How can a nanobody grip a surface that is mostly polar? The site studied here, on bacterial holo-[acyl-carrier-protein] synthase, scattered a few nonpolar side chains among hydroxyls, amides and charges. A binder had to cover the former without leaving the latter short of hydrogen-bond partners. Nothing was tested at the bench: all structures and outcomes were computed.

Target sequence: MYIVGHSLKIVETRRIAKLMERLGARFETQRFTPTELNVIESNVKRIQYLTGRFATKEAILTVLGQGWSQGISWLDIEVQRMPTGEPSVVLYGNCQKIATKLGIRKWLISISHVSSCAAACAIALGTGSEPVTPKTSVS

Starting nanobody: EVQLVESGGGLVQPGRSLTLSCAASGFTGTPDWMGWYRQAPGKQRELVAAITSGGTYVADSVKGRFTISRDNAKNSIYLQMNSLRPEDTALYYCAAYTAEKSGRAYWGQGTQVTVSS

Predicted starting complex, target first:
């Protein structure tokens, strides 16, 4: 098991609230999937939740060594919730291709928030290129 | 009451095609986001394709084989699935999102697609 990369991002909830106020539905649908937007919570908790997802996508892109550019969509990263409650992520499109090329096989995601900000940590796990192991298996 | 009704699923042989349809009713306008998810038993639900105000999205695993389209007059979306493979076997859900007060997502009941010989 190898750590291919890691990142921590902190995003202020007021920044997300301002974007939602100014851009409305376009901000939400351009950045998030219905899975990510399906929150039955108060408006305050909803903004905190989405800020965490926003920070997660920024952290993942940083691990991939990428920025938001042509050919990379916010919808290529979907933060999901496992049945046990912890966050997970599915990558699509160019993000998935880049992750595969980097040898990333698994992501560990942690999200925490307070009223003023959310923090997300992304850890990419894999074997990288083919492992260079000592010639010690059966030989 | 908002309803999403899928149709067009079934049992097909590998290499064949299906068209899934999703009819939306009860919305006070065109949803801001419509698309298709799929879920195989024991797996996480995954996004397959979507239409938003910013354009269309198709997951890399089905790009070149699946195409999403919308008919606003019928308030419906379609998923054209070509060159079907056994790994495409799943329950396919239509999903929609509206950015009303708190924003709301809706899912249909799902339509089963089974690809096997």
């Amino acid at each position: 098991m190898y750590i291919v990369g890691h990142s921590l991002k902190i995003v202020e909830t007021r920044r997300i609230a301002k974007l939602m106020e100014r851009l409305g539905a376009r901000f939400e649908t351009q950045r998030f999937t219905p899975t990510e937007l399906n929150v039955i919570e108060s408006n305050v908790k909803r903004i905190q939740y989405l800020t965490g997802r926003f920070a997660t996508k920024e952290a993942i892109l940083t691990v991939l060594g990428q920025g938001w550019s042509q050919g990379i969509s916010w919808l290529d990263i979907e933060v999901q919730r496992m049945p046990t409650g912890e966050p997970s992520v599915v990558l699509y499109g160019n993000c998935q291709k880049i992750a595969t090329k980097l040898g990333i096989r698994k992501w560990l995601i942690s999200i925490s928030h307070v009223s003023s900000c959310a923090a997300a940590c992304a850890i990419a796990l894999g074997t990288g290129s083919e492992p260079v192991t000592p010639k010690t298996s059966v030989s | 009451e908002v309803q999403l009704v899928e149709s067009g699923g079934g049992l097909v042989q590998p290499g064949r095609s299906l068209t899934l349809s999703c009819a939306a009713s009860g919305f006070t306008g065109t949803p801001d986001w419509m698309g298709w998810y799929r879920q195989a038993p024991g797996k996480q639900r995954e996004l397959v394709a979507a239409i938003t105000s910013g354009g269309t999205y198709v997951a890399d695993s089905v790009k070149g084989r699946f195409t999403i389209s919308r008919d606003n007059a019928k308030n419906s979306i379609y998923l054209q699935m070509n060159s079907l493979r056994p790994e495409d076997t799943a329950l396919y859900y239509c999903a929609a999102y509206t950015a009303e007060k708190s924003g709301r997502a809706y899912w249909g009941q799902g339509t089963q697609v089974t690809v096997s010989s």

Residues were numbered sequentially along each chain, not by an antibody scheme. Each candidate was made by mutating the incumbent, the best nanobody so far, and was compared with it.

## Candidate 1: A105T

Ala105, in the binder's CDR3, rested against target Asn38. Threonine there was disfavored by the calculation, and the starting design stayed. No reliable binding geometry emerged to explain why.

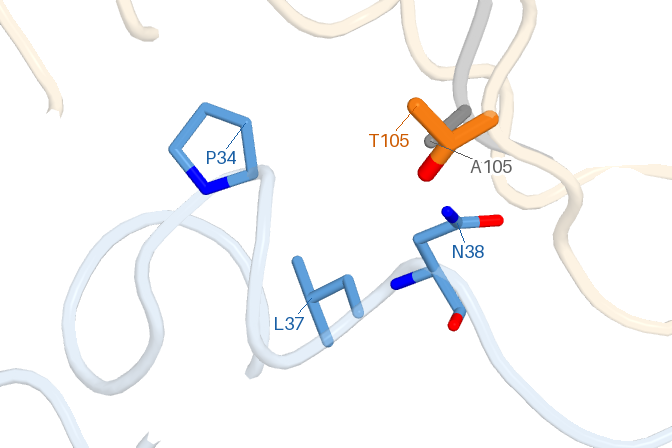
A105T beside target Pro34, Leu37 and Asn38, with the old side chain gray, the new one orange and target residues blue. Each close-up shows one of several predicted models, with close polar atoms joined by dashes; only those that persist from model to model count as bonds in the text.

## Candidate 2: W33L+A105T

The same mutation beside target Asn38 was paired with replacement of CDR1 Trp33, which lay against target Thr29 and Pro34. The pair was predicted to bind better and became the incumbent. Leu33 kept both contacts, while Thr105 touched Pro34 and Asn38, hydrogen-bonding to the backbone of the first and, through its own backbone, to the second. Since only W33L separated this candidate from the previous one, threonine apparently fared better with a smaller residue sharing Pro34.

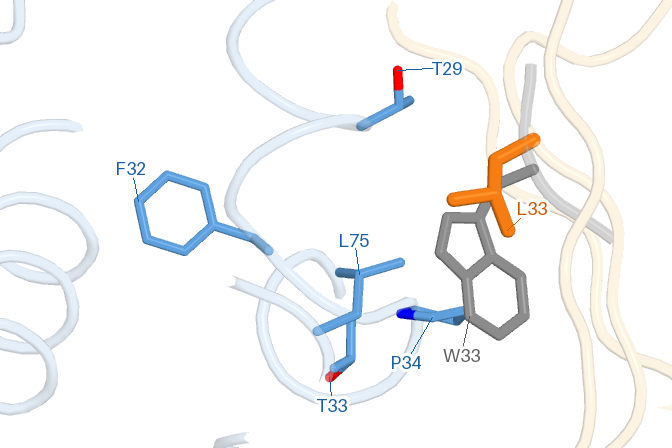
W33L beside target Thr29, Thr33 and Pro34.

## Candidate 3: L33Y+G103K

Leu33 touched target Thr29 and Pro34, and CDR3 Gly103 only grazed target Val39 and Arg46. The double mutant underperformed in silico. Tyr33 added a contact with target Thr33, and Lys103 formed a salt bridge with target Glu28 but sat near the positive Arg46. Binder Thr105 also lost its bond to Asn38. Either aromatic bulk or charge repulsion could have contributed.

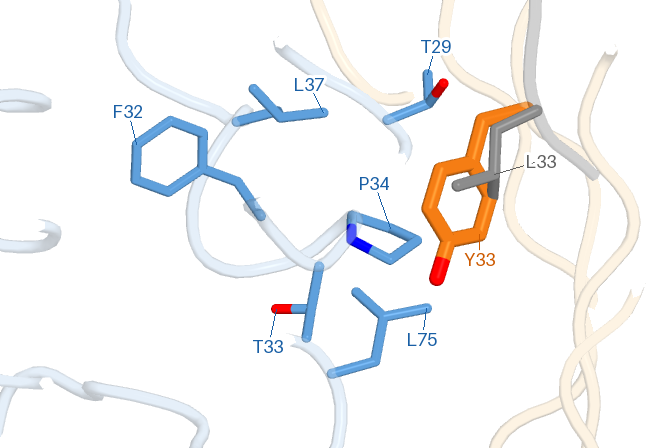
L33Y among target Thr29, Thr33, Pro34 and Leu37.

## Candidate 4: T105D

Thr105 was hydrogen-bonded to target Pro34 and Asn38. Aspartate was predicted to weaken binding greatly, and the complex could not be modelled with confidence. A carboxylate cannot donate a hydrogen bond to the Pro34 carbonyl, which may have been part of the cost.

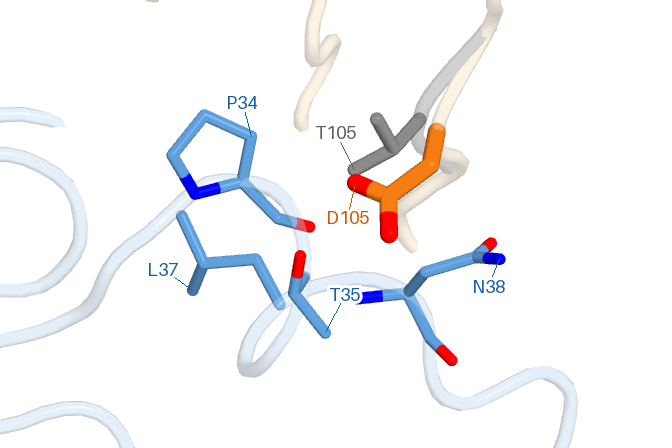
T105D laid onto the incumbent's pose, near target Pro34, Thr35 and Asn38.

## Candidate 5: T105L

Leucine next replaced the threonine that engaged target Pro34 and Asn38. The calculation strongly disfavored it and gave no dependable structure. Larger and lacking a hydroxyl, leucine plausibly gave up a hydrogen bond while crowding the spot.

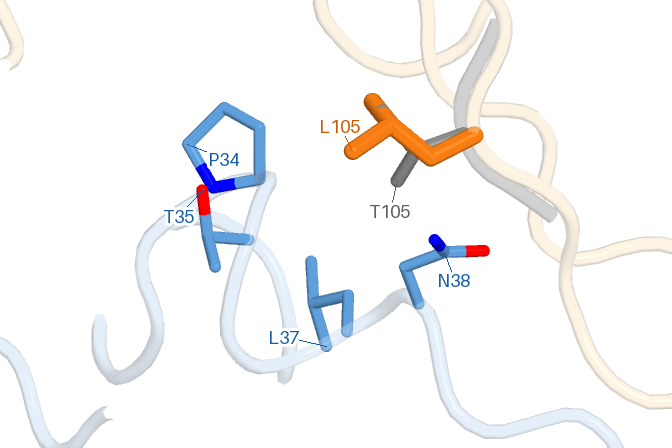
T105L near target Pro34, Leu37 and Asn38.

## Candidate 6: L33Y

This time Leu33, lying on target Thr29 and Pro34, was changed alone. Tyrosine was computed to be highly unfavorable, leaving the binding mode uncertain. The ring probably fitted poorly. The milder loss in candidate 3 suggested that Lys103 had partly compensated for it.

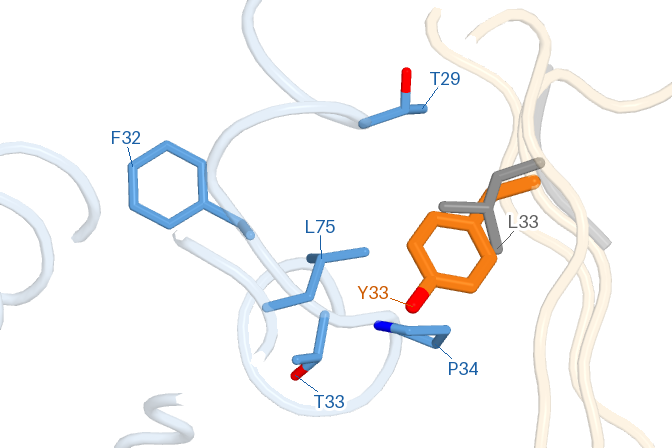
L33Y beside target Thr29, Pro34 and Leu75.

## Candidate 7: Y57H+T105A

CDR2 Tyr57 lay against target Ser73 and Leu75 and hydrogen-bonded to Asp76, while Thr105 held target Pro34 and Asn38. Changing both gave a nanobody predicted to bind far worse, with no trustworthy placement. Both mutations removed a bonding hydroxyl, so neither could be singled out.

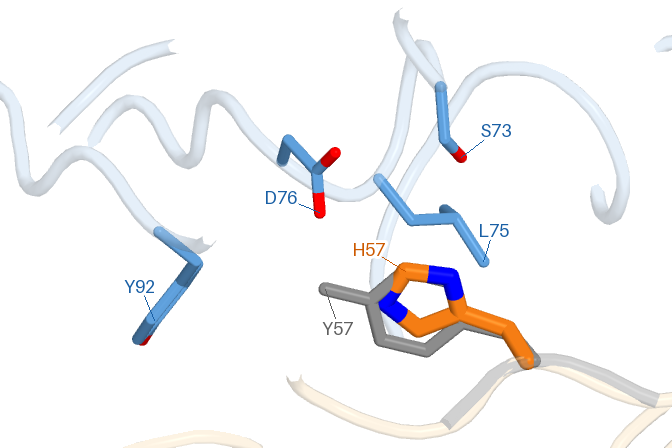
Y57H near target Ser73, Leu75, Asp76 and Tyr92.

## Candidate 8: L33W+S53D

Leu33 covered target Thr29 and Pro34, whereas CDR2 Ser53 had no consistent partner. This combination underperformed badly in silico, and its contacts were unresolved. It restored the Trp33 and Thr105 pairing of candidate 1, a likely liability, though the added charge may also have mattered.

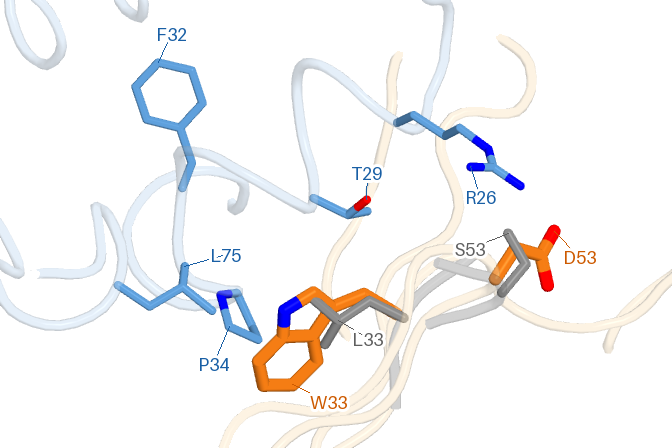
L33W+S53D near target Arg26, Thr29 and Pro34.

## Candidate 9: Y97V

CDR3 Tyr97 hydrogen-bonded to target Glu28 and Arg46 and leaned on Thr29 and Leu37. Valine was heavily disfavored by the calculation, which settled on no clear arrangement. A short hydrocarbon presumably could neither fill the ring's space nor serve the charged partners.

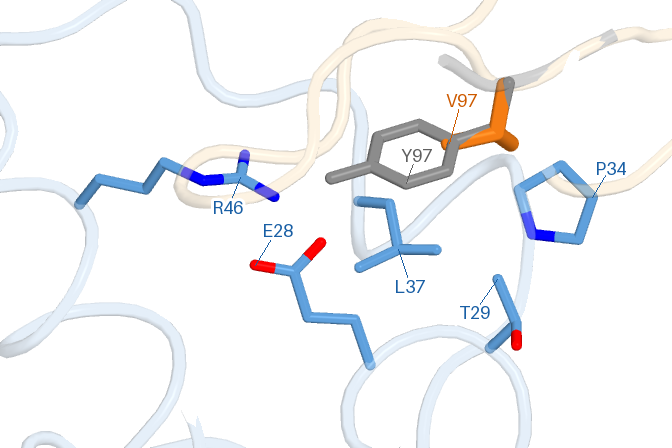
Y97V laid onto the incumbent's pose, near target Glu28, Leu37 and Arg46.

## Candidate 10: Y57L

Tyr57, the partner of target Ser73, Leu75 and Asp76, was now mutated alone. Leucine was predicted to weaken binding sharply and yielded no convincing complex. Hydrophobicity alone seemed insufficient, although the roles of ring and hydroxyl were not separated.

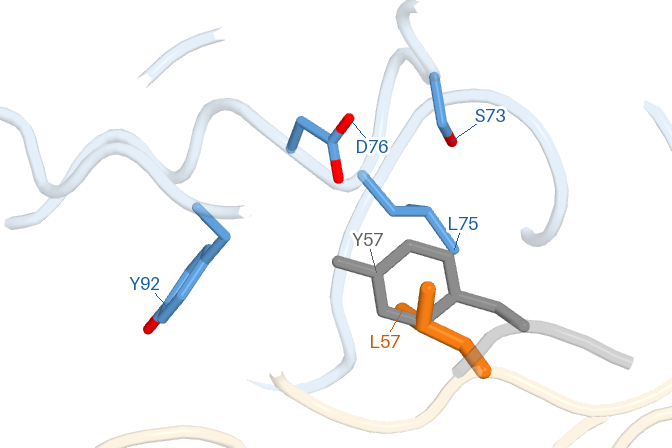
Y57L beside target Ser73, Leu75 and Asp76.

## Candidate 11: Y97L

Leucine took the place of Tyr97, which spanned target Glu28, Thr29, Leu37 and Arg46. The mutation was computed to be very unfavorable, with no secure pose. As with valine, the likely deficit was a long aromatic side chain ending in a polar group.

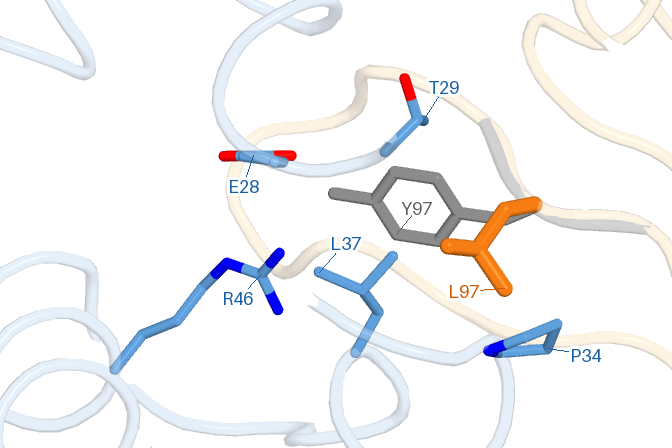
Y97L laid onto the incumbent's pose, near target Glu28, Thr29 and Arg46.

## Candidate 12: L33M

Leu33, in contact with target Thr29 and Pro34, became methionine. This candidate outperformed the incumbent in silico and replaced it. Met33 retained both contacts and also reached target Leu75. Its flexible, unbranched chain probably followed the surface more closely.

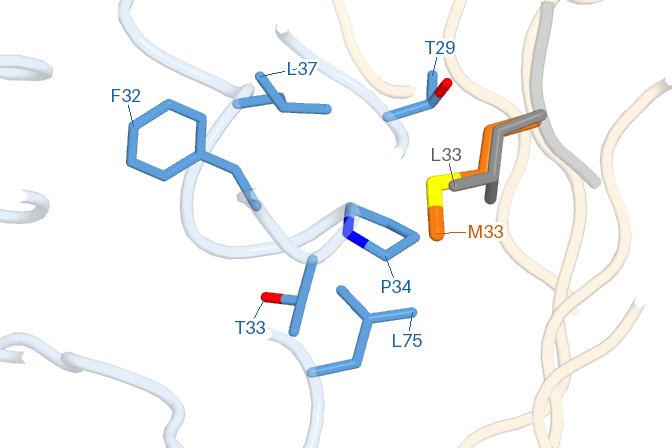
L33M among target Thr29, Pro34 and Leu75.

## Candidate 13: G103Y+T105Q

Gly103 brushed target Val39 and Arg46, and Thr105 bonded to target Pro34 and Asn38. Enlarging both was predicted to make binding much worse, and no geometry could be trusted. Losing threonine was a plausible cause, given candidates 4 and 5, but the tyrosine's share was unknown.

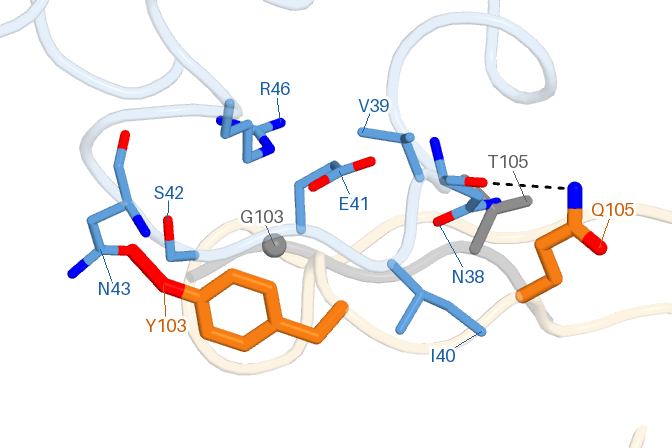
G103Y+T105Q near target Asn38, Val39 and Arg46.

## Candidate 14: M33I

Met33 touched target Thr29, Pro34 and Leu75. The calculation strongly disfavored isoleucine and could not place the nanobody reliably. Because its isomer leucine had been accommodated, branching next to the backbone was a likelier problem than size.

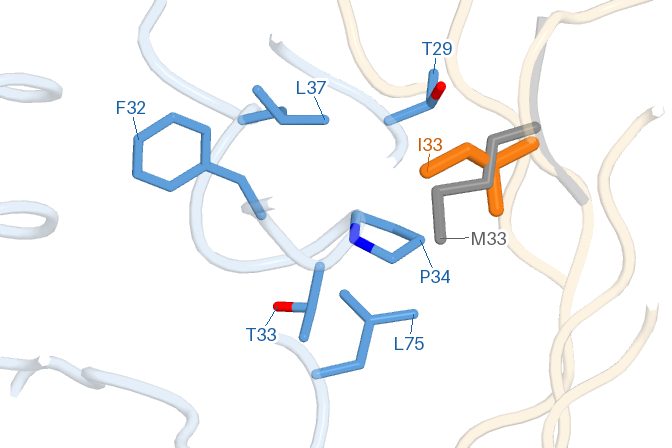
M33I among target Thr29, Pro34 and Leu75.

## Candidate 15: T52P

CDR2 Thr52 rested on target Thr29. Proline was predicted to strengthen binding and was carried forward. Pro52 kept that contact, while neighboring Ser53 now touched target Arg26 and made backbone hydrogen bonds to Thr29 and Gln30. Proline may have held the loop in a suitable shape, outweighing the loss of the Met33 contact with target Leu75 and of a backbone bond from binder Arg45 to target Gln80.

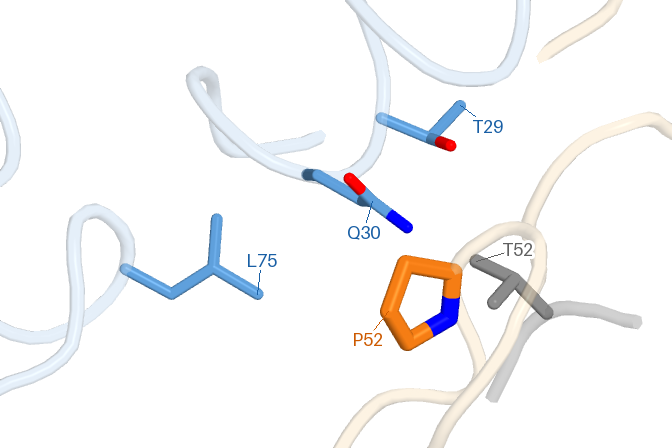
T52P beside target Thr29, Gln30 and Leu75.

## Candidate 16: T105M

Thr105 still engaged target Pro34 and Asn38. With methionine there, the nanobody was predicted to bind far worse and had no well-defined pose. Like leucine, methionine offered extra length and no hydroxyl, apparently a poor exchange.

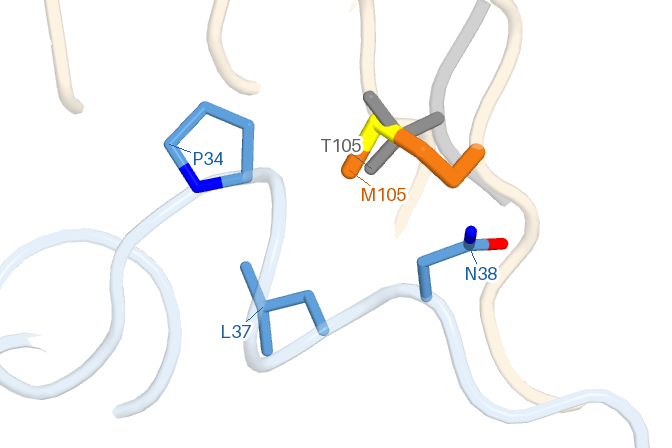
T105M near target Pro34, Leu37 and Asn38.

## Candidate 17: S102G+T105V

CDR3 Ser102 bonded through its backbone to target Arg46, and Thr105 held target Pro34 and Asn38. The pair was computed to be unfavorable, so the incumbent stood. Gly102 preserved the backbone bond. Val105 touched Pro34, Leu37 and Asn38 but made no hydrogen bonds. Valine's similar shape seemed to preserve the fit, while the lost bonds, glycine's flexibility or both may have caused the decline.

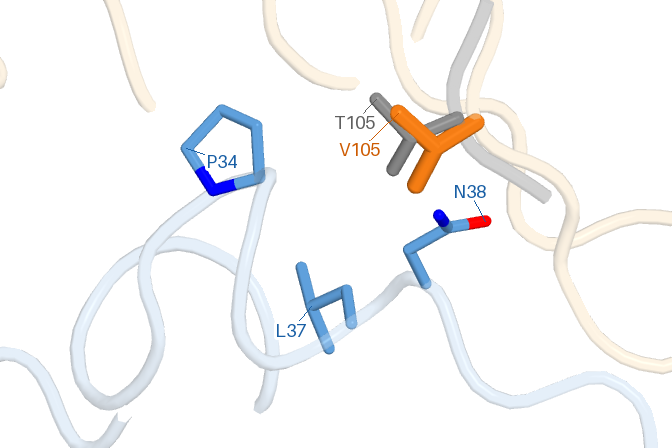
T105V near target Pro34, Leu37 and Asn38.

## What the site favored

Candidate 15 was the best overall. It differed from the start by W33M+T52P+A105T and was predicted to bind far better, in a confidently modelled complex.

Final nanobody: EVQLVESGGGLVQPGRSLTLSCAASGFTGTPDMMGWYRQAPGKQRELVAAIPSGGTYVADSVKGRFTISRDNAKNSIYLQMNSLRPEDTALYYCAAYTAEKSGRTYWGQGTQVTVSS

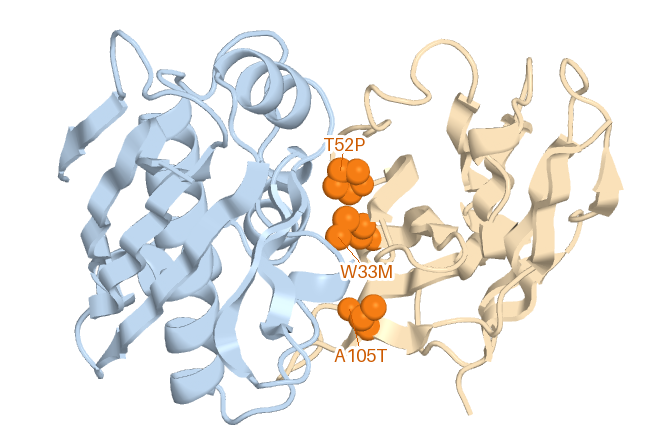
The whole final complex, with the target pale blue, the binder pale orange and side chains that differ from the start as orange spheres.

The predictions favored side chains that combined packing with hydrogen bonding: Tyr57 facing target Leu75 and Asp76, Tyr97 reaching target Glu28 and Arg46, and a compact Thr105 at target Pro34 and Asn38. Alongside that threonine, binder position 33 did best with a nonaromatic hydrophobe unbranched near the backbone, methionine ahead of leucine. Proline was preferred at 52, probably for presenting the adjacent backbone to target Thr29 and Gln30.

The binder's framework also supplied contacts, though no mutation tested them. Tyr37 bonded to target Thr35 and Glu78, Leu47 lay against target Tyr92, and Asp60 paired with target Lys97.

The predictions argued against aromatic rings or isoleucine at 33, aliphatic replacements for Tyr57 or Tyr97, and acidic or longer side chains at 105.